# Shaping a minibinder against a bacterial cytochrome c

The target is a bacterial cytochrome c, possibly a single domain of it: MIAEVEVVSKADYDKWLLSSAGPAEGESLADYGAGLYKKNACFTCHSLDGSSMPGPTWKGLWGTKRQFADGSSAVVDENYIRESILNPQAKIVQGFQPVMPAFQGILQEKEIEALIEFIKTVQ

The starting design is a 69-residue minibinder: SSLEFGARSMKELIRELKRLGFKQSFRDGYYYFRRLLKDKKGREYYQDLSVPKLPNEDEAYLIVRLEWQ

Backbone model:
């Protein structure tokens, strides 16, 4: 059982308090997205380094062409990522099981935008 | 069960912990908080936490994390 009190700086407190409301003062949208990647446990299924995980790696993802189980394909762009987050069952990536939860009603538009900006930075 | 919340002063922290059923004591430069809980089998146990007395108790930034059965 966890019971703890953490003493933090004002800056870290403000960042913690506003983590779901938007980026902290001076924080880029991409850095805010990196925080959401951790907070929403995306790292449990999506590697940043190309390692095999239950979901596709985010390494080099932006702008690539994705093949789907039904034989169709799409370029990984803003609309594709949004659809994958909000309705992951719509397009099932070839070679992966449809195990990603839908984030409709869980992630707000600003948070989705932040995740997209973070994904653009993952080389 | 779990709960996470913040406080902007020691007074605010003490107030919120007391609202959750913690009793406060102070000893050797530390605040101690204890409450009685029951597990899933109805057995009683204590949940304890502590925080050192801070240099500025009127402006302190604290994050509390609690888990229990």
């Amino acid at each position: 059982m966890i019971a703890e009190v953490e003493v933090v700086s004002k800056a870290d407190y403000d960042k913690w308090l506003l983590s779901s409301a938007g980026p902290a003062e001076g924080e880029s949208l991409a850095d805010y997205g990196a925080g959401l990647y951790k907070k929403n446990a995306c790292f449990t299924c999506h590697s940043l380094d190309g390692s095999s995980m239950p979901g596709p790696t985010w390494k080099g993802l932006w702008g690539t062409k994705r093949q789907f189980a039904d034989g169709s394909s799409a370029v990984v762009d803003e609309n594709y990522i949004r659809e994958s987050i909000l309705n992951p069952q719509a397009k099932i990536v070839q070679g992966f099981q449809p195990v990603m939860p839908a984030f409709q009603g869980i992630l707000q538009e600003k948070e989705i935008e932040a995740l997209i900006e973070f994904i653009k930075t993952v080389q | 069960s779990s709960l996470e919340f913040g406080a902007r002063s020691m007074k605010e922290l003490i107030r919120e912990l007391k609202r959750l059923g913690f009793k406060q004591s102070f000893r050797d430069g530390y605040y101690y908080f204890r409450r009685l809980l029951k597990d899933k089998k109805g057995r009683e146990y204590y949940q304890d936490l502590s925080v050192p007395k801070l240099p500025n108790e009127d402006e302190a930034y604290l994050i509390v994390r609690l888990e229990w059965q």

The binder's fifth strand lies alongside the target's N-terminal strand. Binder Y61, I63, R65 and E67 form backbone hydrogen bonds with target V8, E6, E4 and I2, respectively. The fourth strand covers target A3 and V5, while binder E4 and R8 rest against target W16 and Y13.

All structures and binding effects here are predictions; none of these binders has been made or tested.

## Round 1: E16->I, R27->E, Y61->L

Binder E16, on the helix, and R27, on the second strand, have no steady partner. Loop residue Y61 touches target V8, S9, K10 and Y13. The swaps bring a predicted gain, and the variant becomes the parent sequence.

I16 settles against target A41, F43 and T44, while binder L3 gains target K38 and F43, and F5 gains target K39. L61 keeps the backbone bond and touches target K10 and Y13; E27 stays unengaged. Offering a nonpolar side chain to a largely nonpolar patch probably helps, though no swap is isolated.

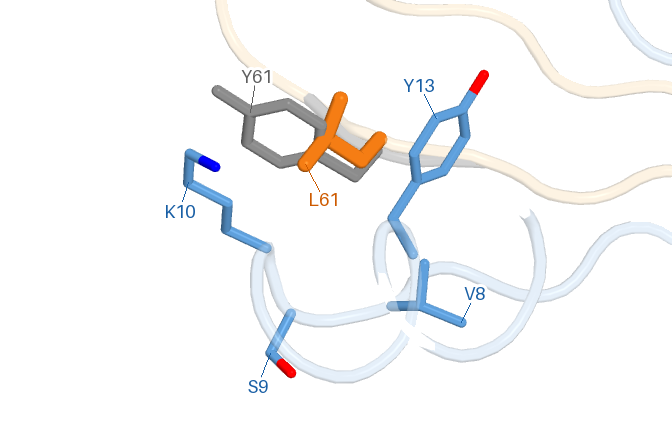
Y61->L beside target V8, S9, K10 and Y13, with the old binder overlaid on the new pose (old side chain gray, new orange, target blue). Here and below, any dashes link polar atoms that lie close in one sampled model; a bond that most other predictions lack is treated as absent in the text.

## Round 2: I16->M, D48->V

Binder I16 covers target A41, F43 and T44; D48, on the fourth strand, grazes target A3. The result is a large predicted loss.

M16 misses target F43, V48 remains peripheral, and binder V64 leaves target V5. Flexible methionine may fit the patch less well than a branched residue, although V48 could also be responsible.

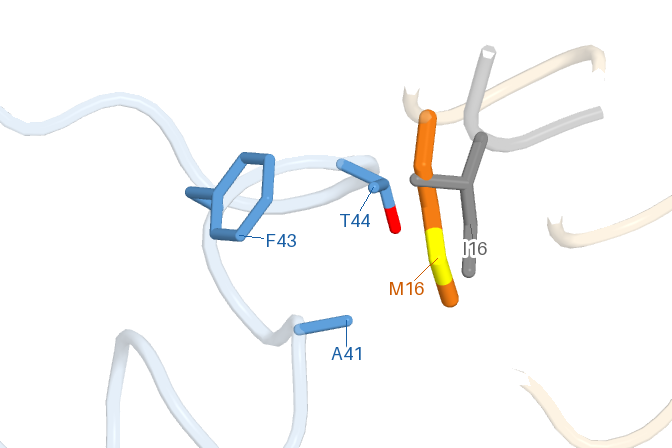
I16->M beside target A41, F43 and T44.

## Round 3: R8->A, I16->R

Binder loop residue R8 lies against target Y13 and I106, and I16 against target A41, F43 and T44. This variant comes out far behind in the prediction.

Neither replacement holds a steady contact, and hydrogen bonds from binder G6 to target K39 and binder R15 to target T44 disappear. Alanine is probably too short, and arginine too long and charged.

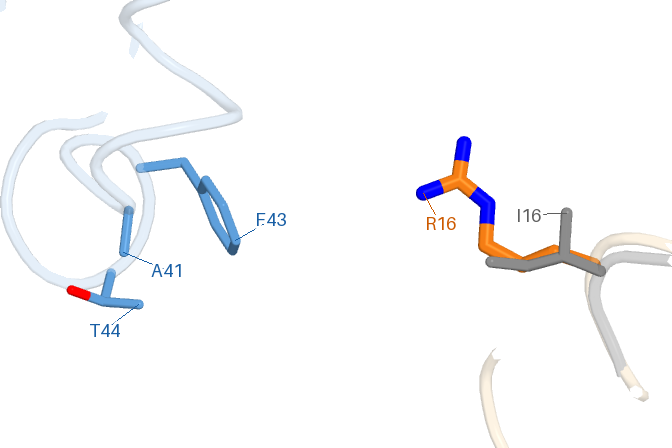
I16->R beside target A41, F43 and T44.

## Round 4: L3->Y, R65->Y

On the binder's first strand, L3 touches target K38 and F43; on the fifth, R65 forms a salt bridge with target E6. A predicted loss follows.

Y3 retains only target F43. Y65 preserves the backbone pairing but cannot supply the charge, and binder R15 and R19 lose hydrogen bonds to target T44. These missing polar contacts plausibly explain the cost.

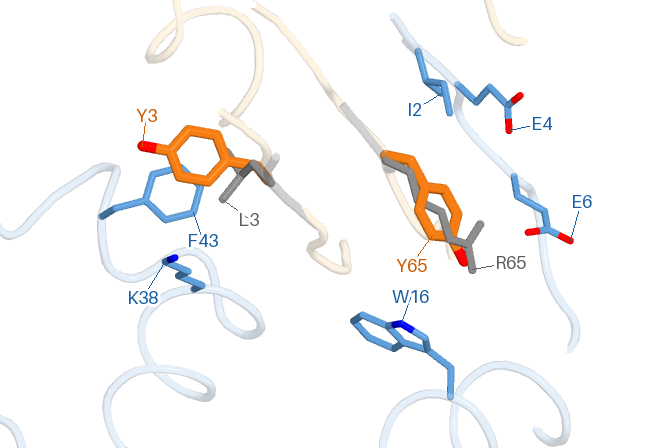
R65->Y and L3->Y with target I2, E4, E6, W16, K38 and F43.

## Round 5: L61->M, V64->L

Binder L61 leans on target K10 and Y13, and V64, in the fifth strand, on target V5. The prediction is essentially unchanged, so the parent sequence stays.

M61 adds packing against target V8 and S9, L64 keeps target V5, and binder L62 reaches target V7. Extra contact along this edge need not improve a design.

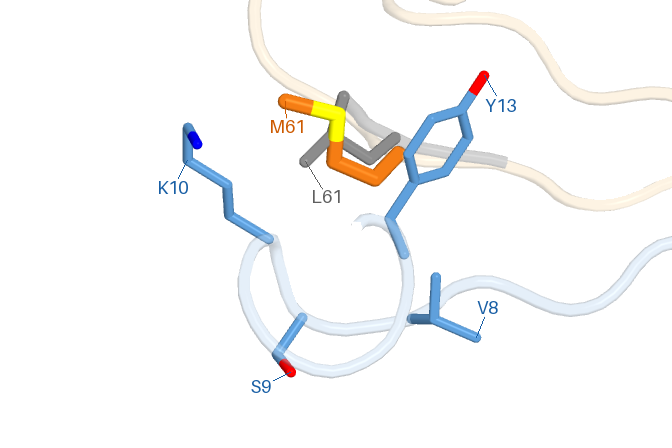
L61->M beside target V8, S9, K10 and Y13.

## Round 6: F5->Y, Y45->A, R65->H

Among the binder's strand residues, F5 touches target K39, Y45 touches target M1, and R65 pairs with the charge of target E6. Together the swaps produce a large predicted loss.

Y5 moves to target F43, while binder L3 loses its packing. A45 scarcely reaches target M1, and H65 lacks the salt bridge. Any of these could outweigh the contacts the binder helix gains.

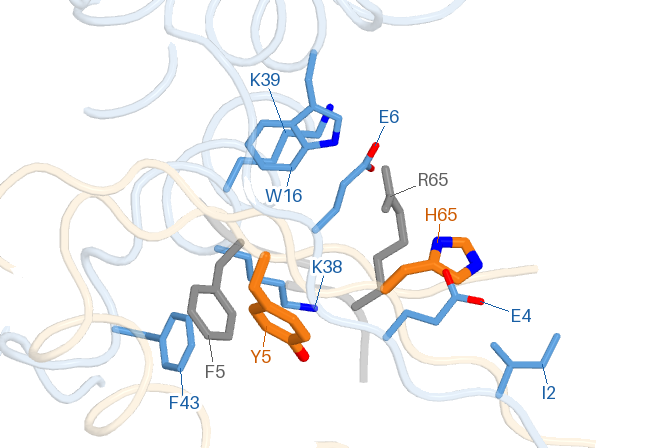
R65->H and F5->Y with target E4, E6, K39, F43 and neighbors.

## Round 7: L3->P, R19->N, V64->L

Binder L3 touches target K38 and F43, and V64 touches target V5. Helix residue R19 hydrogen-bonds to the backbone of target T44 and rests against T44 and P54. The prediction puts this variant far behind.

P3 disengages, N19 shifts to target F43, and L64 only brushes target E4 and V5. Since V64->L is tolerated in round 5, suspicion falls on proline, a poor strand former, and the shortened residue 19.

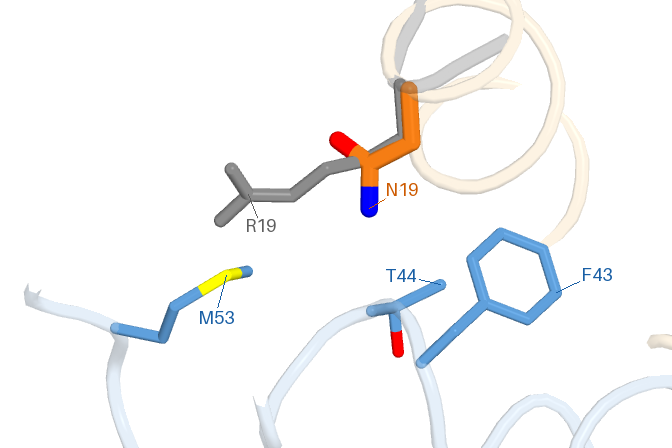
R19->N near target F43, T44 and M53, with the old binder overlaid on the new pose.

## Round 8: F5->W, I16->R

Binder F5 meets target K39, and I16 meets target A41, F43 and T44. The pair gives a large predicted loss.

W5 merely skims target W16, and R16 finds no steady partner. As in round 3, binder L3 leaves target F43 and G6 loses its bond to target K39, suggesting that R16 unsettles this whole region.

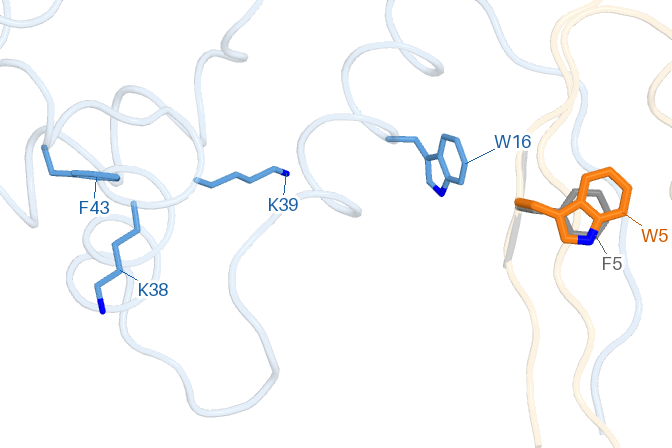
F5->W with target W16, K38, K39 and F43.

## Round 9: R8->T, L62->Y

Binder R8 touches target Y13 and I106; L62, on the fifth strand, touches target V5. The variant comes out ahead in the prediction and becomes the parent sequence.

T8 keeps both partners, and Y62 spans target V5 and V7, although binder L3 releases target K38. Threonine may provide similar packing with less flexibility to surrender, while the tyrosine ring covers more nonpolar surface. Their contributions cannot be separated.

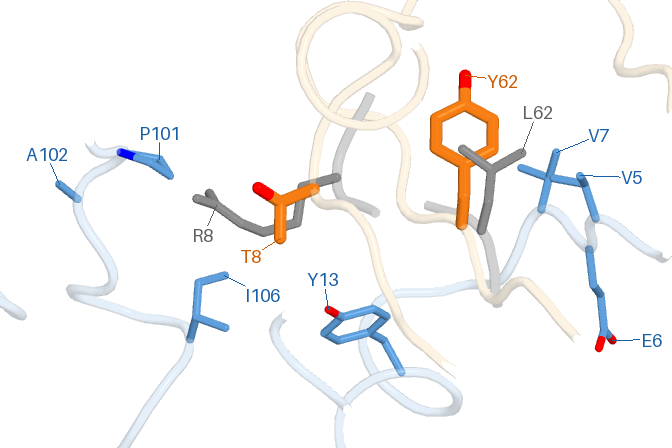
L62->Y and R8->T with target V5, V7, Y13, I106 and neighbors.

## Round 10: L3->Y, E4->W

Binder L3 touches target F43, and its neighbor E4 both lies against and hydrogen-bonds to target W16. The predicted loss is large.

The binder has no reliable placement, so contacts cannot explain the result. Two bulky rings may crowd the first strand, and tryptophan cannot replace glutamate as a hydrogen-bond acceptor.

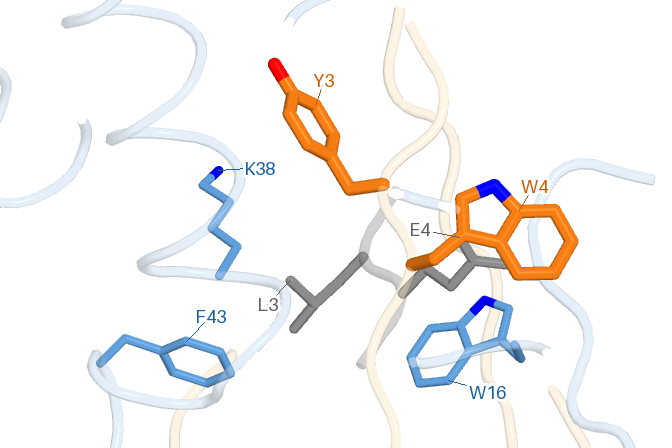
E4->W and L3->Y with target W16, K38 and F43.

## Round 11: L3->F, R15->K, S50->D

Binder L3 touches target F43, helix residue R15 hydrogen-bonds to target T44, and S50, on the fourth strand, grazes target V5. This combination falls far behind in the prediction.

F3 reaches target K38 and F43, D50 stays marginal, and K15 disengages. Binder F5 and T8 also lose target K39 and I106. Lysine's charge may be no substitute for arginine's reach and bonding geometry.

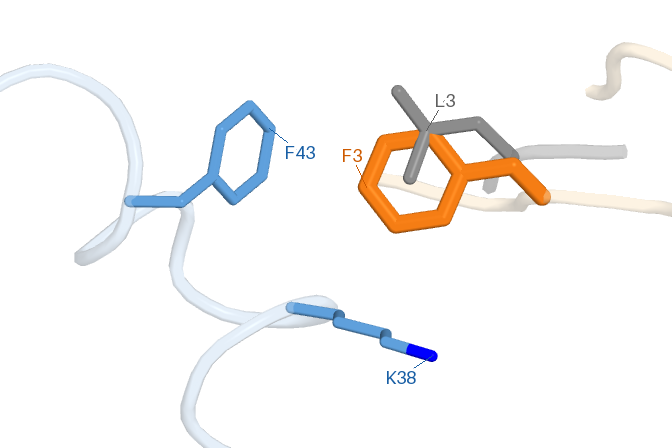
L3->F beside target K38 and F43.

## Round 12: I16->V, S50->T

Binder I16 now touches target A41 and T44, while S50 skims target V5. A predicted gain results, and both swaps enter the parent sequence.

V16 keeps the same partners and T50 has no steady one, so the contacts leave the gain unexplained. Valine might fit more neatly, or threonine might stabilize its strand.

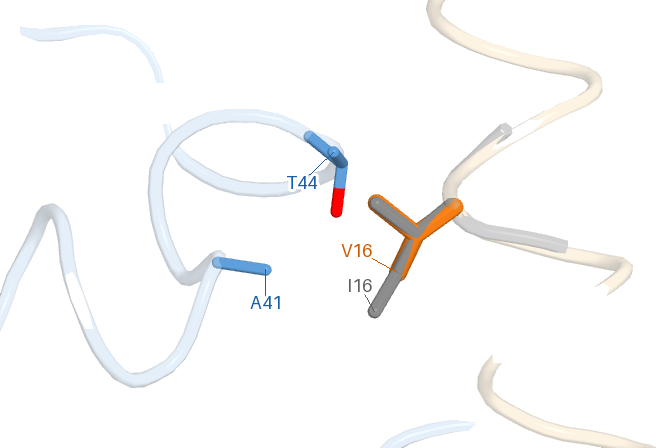
I16->V beside target A41 and T44.

## Round 13: V16->I, K18->R, P55->E

Binder V16 sits against target A41 and T44; helix residue K18 and loop residue P55 have no lasting target contact. The variant comes out behind in the prediction.

The contacts are unchanged and offer no explanation. A preference for valine would agree with round 12, but removing proline might also loosen the loop.

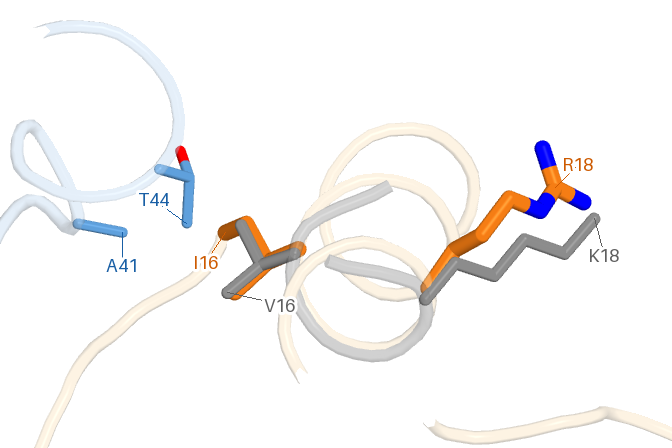
V16->I and K18->R with target A41 and T44.

## Round 14: L3->N, E67->D

Binder L3 touches target F43, and E67 meets target I2 through packing and backbone pairing. These swaps carry a large predicted loss.

D67 preserves both interactions, whereas N3 disengages. The likelier cause is a polar side chain replacing leucine beside the target's phenyl ring.

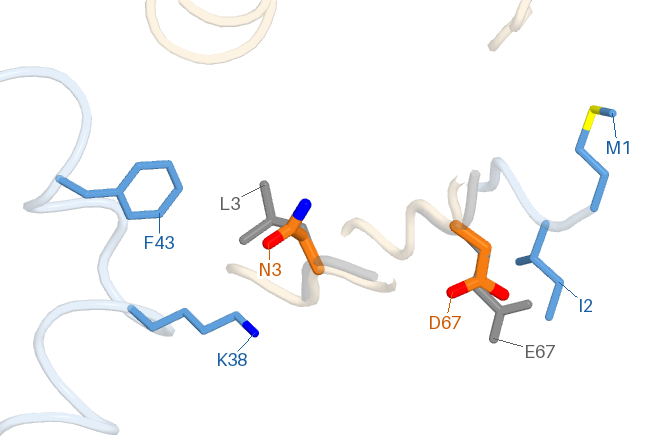
E67->D and L3->N with target M1, I2, K38 and F43.

## Round 15: A7->I, R15->E, L61->F

Binder A7, on the first strand, brushes target Y13; R15 bonds to target T44; L61 rests on target K10 and Y13. In the prediction, the variant lands far behind.

I7 gains a backbone hydrogen bond to target Y13, and F61 adds packing against target V8. However, E15 disengages, and binder T8 and V16 lose target I106 and A41. As in round 11, removing R15 is a plausible cause.

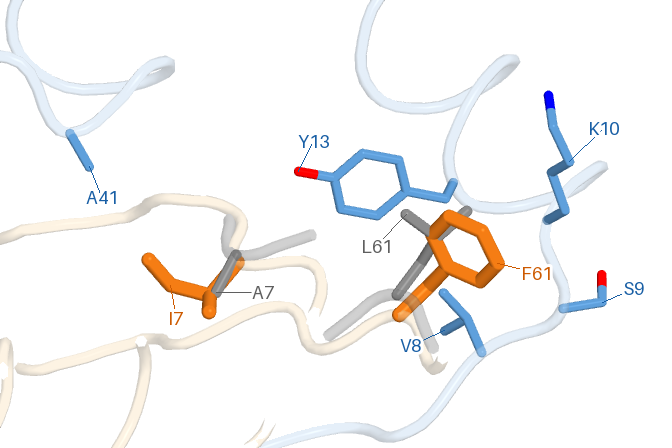
L61->F and A7->I with target V8, S9, K10, Y13 and A41.

## Round 16: E12->H, V64->K

Binder helix residue E12 touches target P101, and V64 touches target V5. The outcome is a large predicted loss.

No dependable bound arrangement emerges. Placing lysine's charge against nonpolar target V5 could be costly, but H12 cannot be excluded.

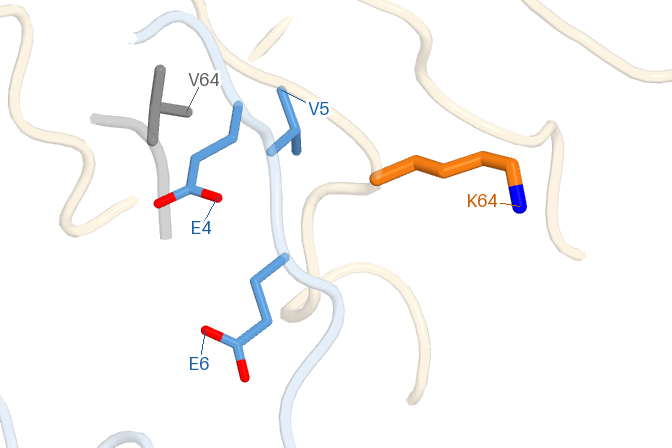
V64->K near target E4, V5 and E6, with the variant overlaid on the earlier pose.

## Round 17: L20->I, L66->F, E67->H

Binder helix residue L20 grazes target F43, while L66 and E67 lie against target A3 and I2. The prediction leaves this variant far behind.

I20 remains marginal, F66 keeps target A3, and H67 retains only its backbone bond. Binder W68 replaces Q69 against target M1, and R15 loses its bond to target T44. That break and the reduced packing on target I2 may both contribute.

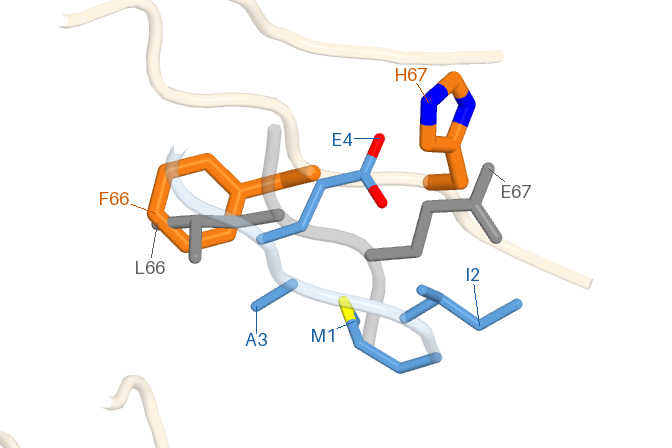
E67->H and L66->F with target M1, I2, A3 and E4.

## What this target wants from a binder

The best design comes from round 12: SSLEFGATSMKELIRVLKRLGFKQSFEDGYYYFRRLLKDKKGREYYQDLTVPKLPNEDEALYIVRLEWQ

It carries R8->T, E16->V, R27->E, S50->T, Y61->L and L62->Y, and comes out far ahead of the start in the prediction, with a confidently modelled interface.

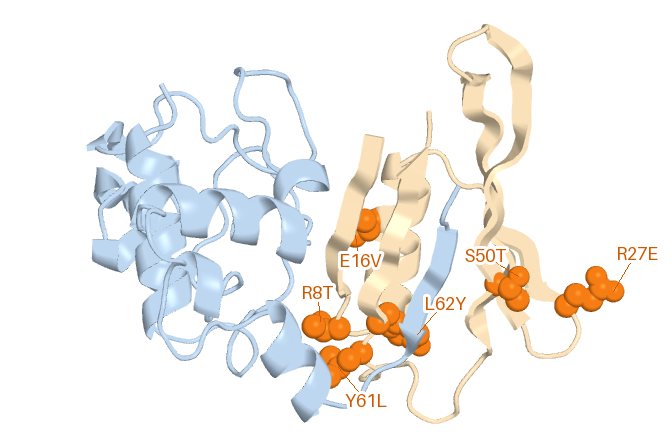
The final complex, with the target pale blue, the binder pale orange and side chains changed from the start as orange spheres.

The predictions favor an interface in two parts. The first is backbone pairing through binder 61, 63, 65 and 67, supported by hydrophobic cover for target A3, V5 and V7 from binder L49, V51, Y62, V64 and L66. Arginine at binder 65 complements target E4 and E6.

The second engages the target's helices. Here the predictions favor a compact, branched nonpolar residue at binder 16, leucine at 3 against target F43, phenylalanine at 5 against target K39, and arginines at 15 and 19 bonding to target T44. Binder E4 bonds to target W16, and T8 suffices to reach target Y13 and I106.

The predictions disfavor long or charged residues at binder 16; polar, aromatic or proline replacements at 3; lysine at 64; and removal of the arginines at 15, 19 or 65. Because every round combines swaps, these preferences remain inferences, firmest where several rounds agree.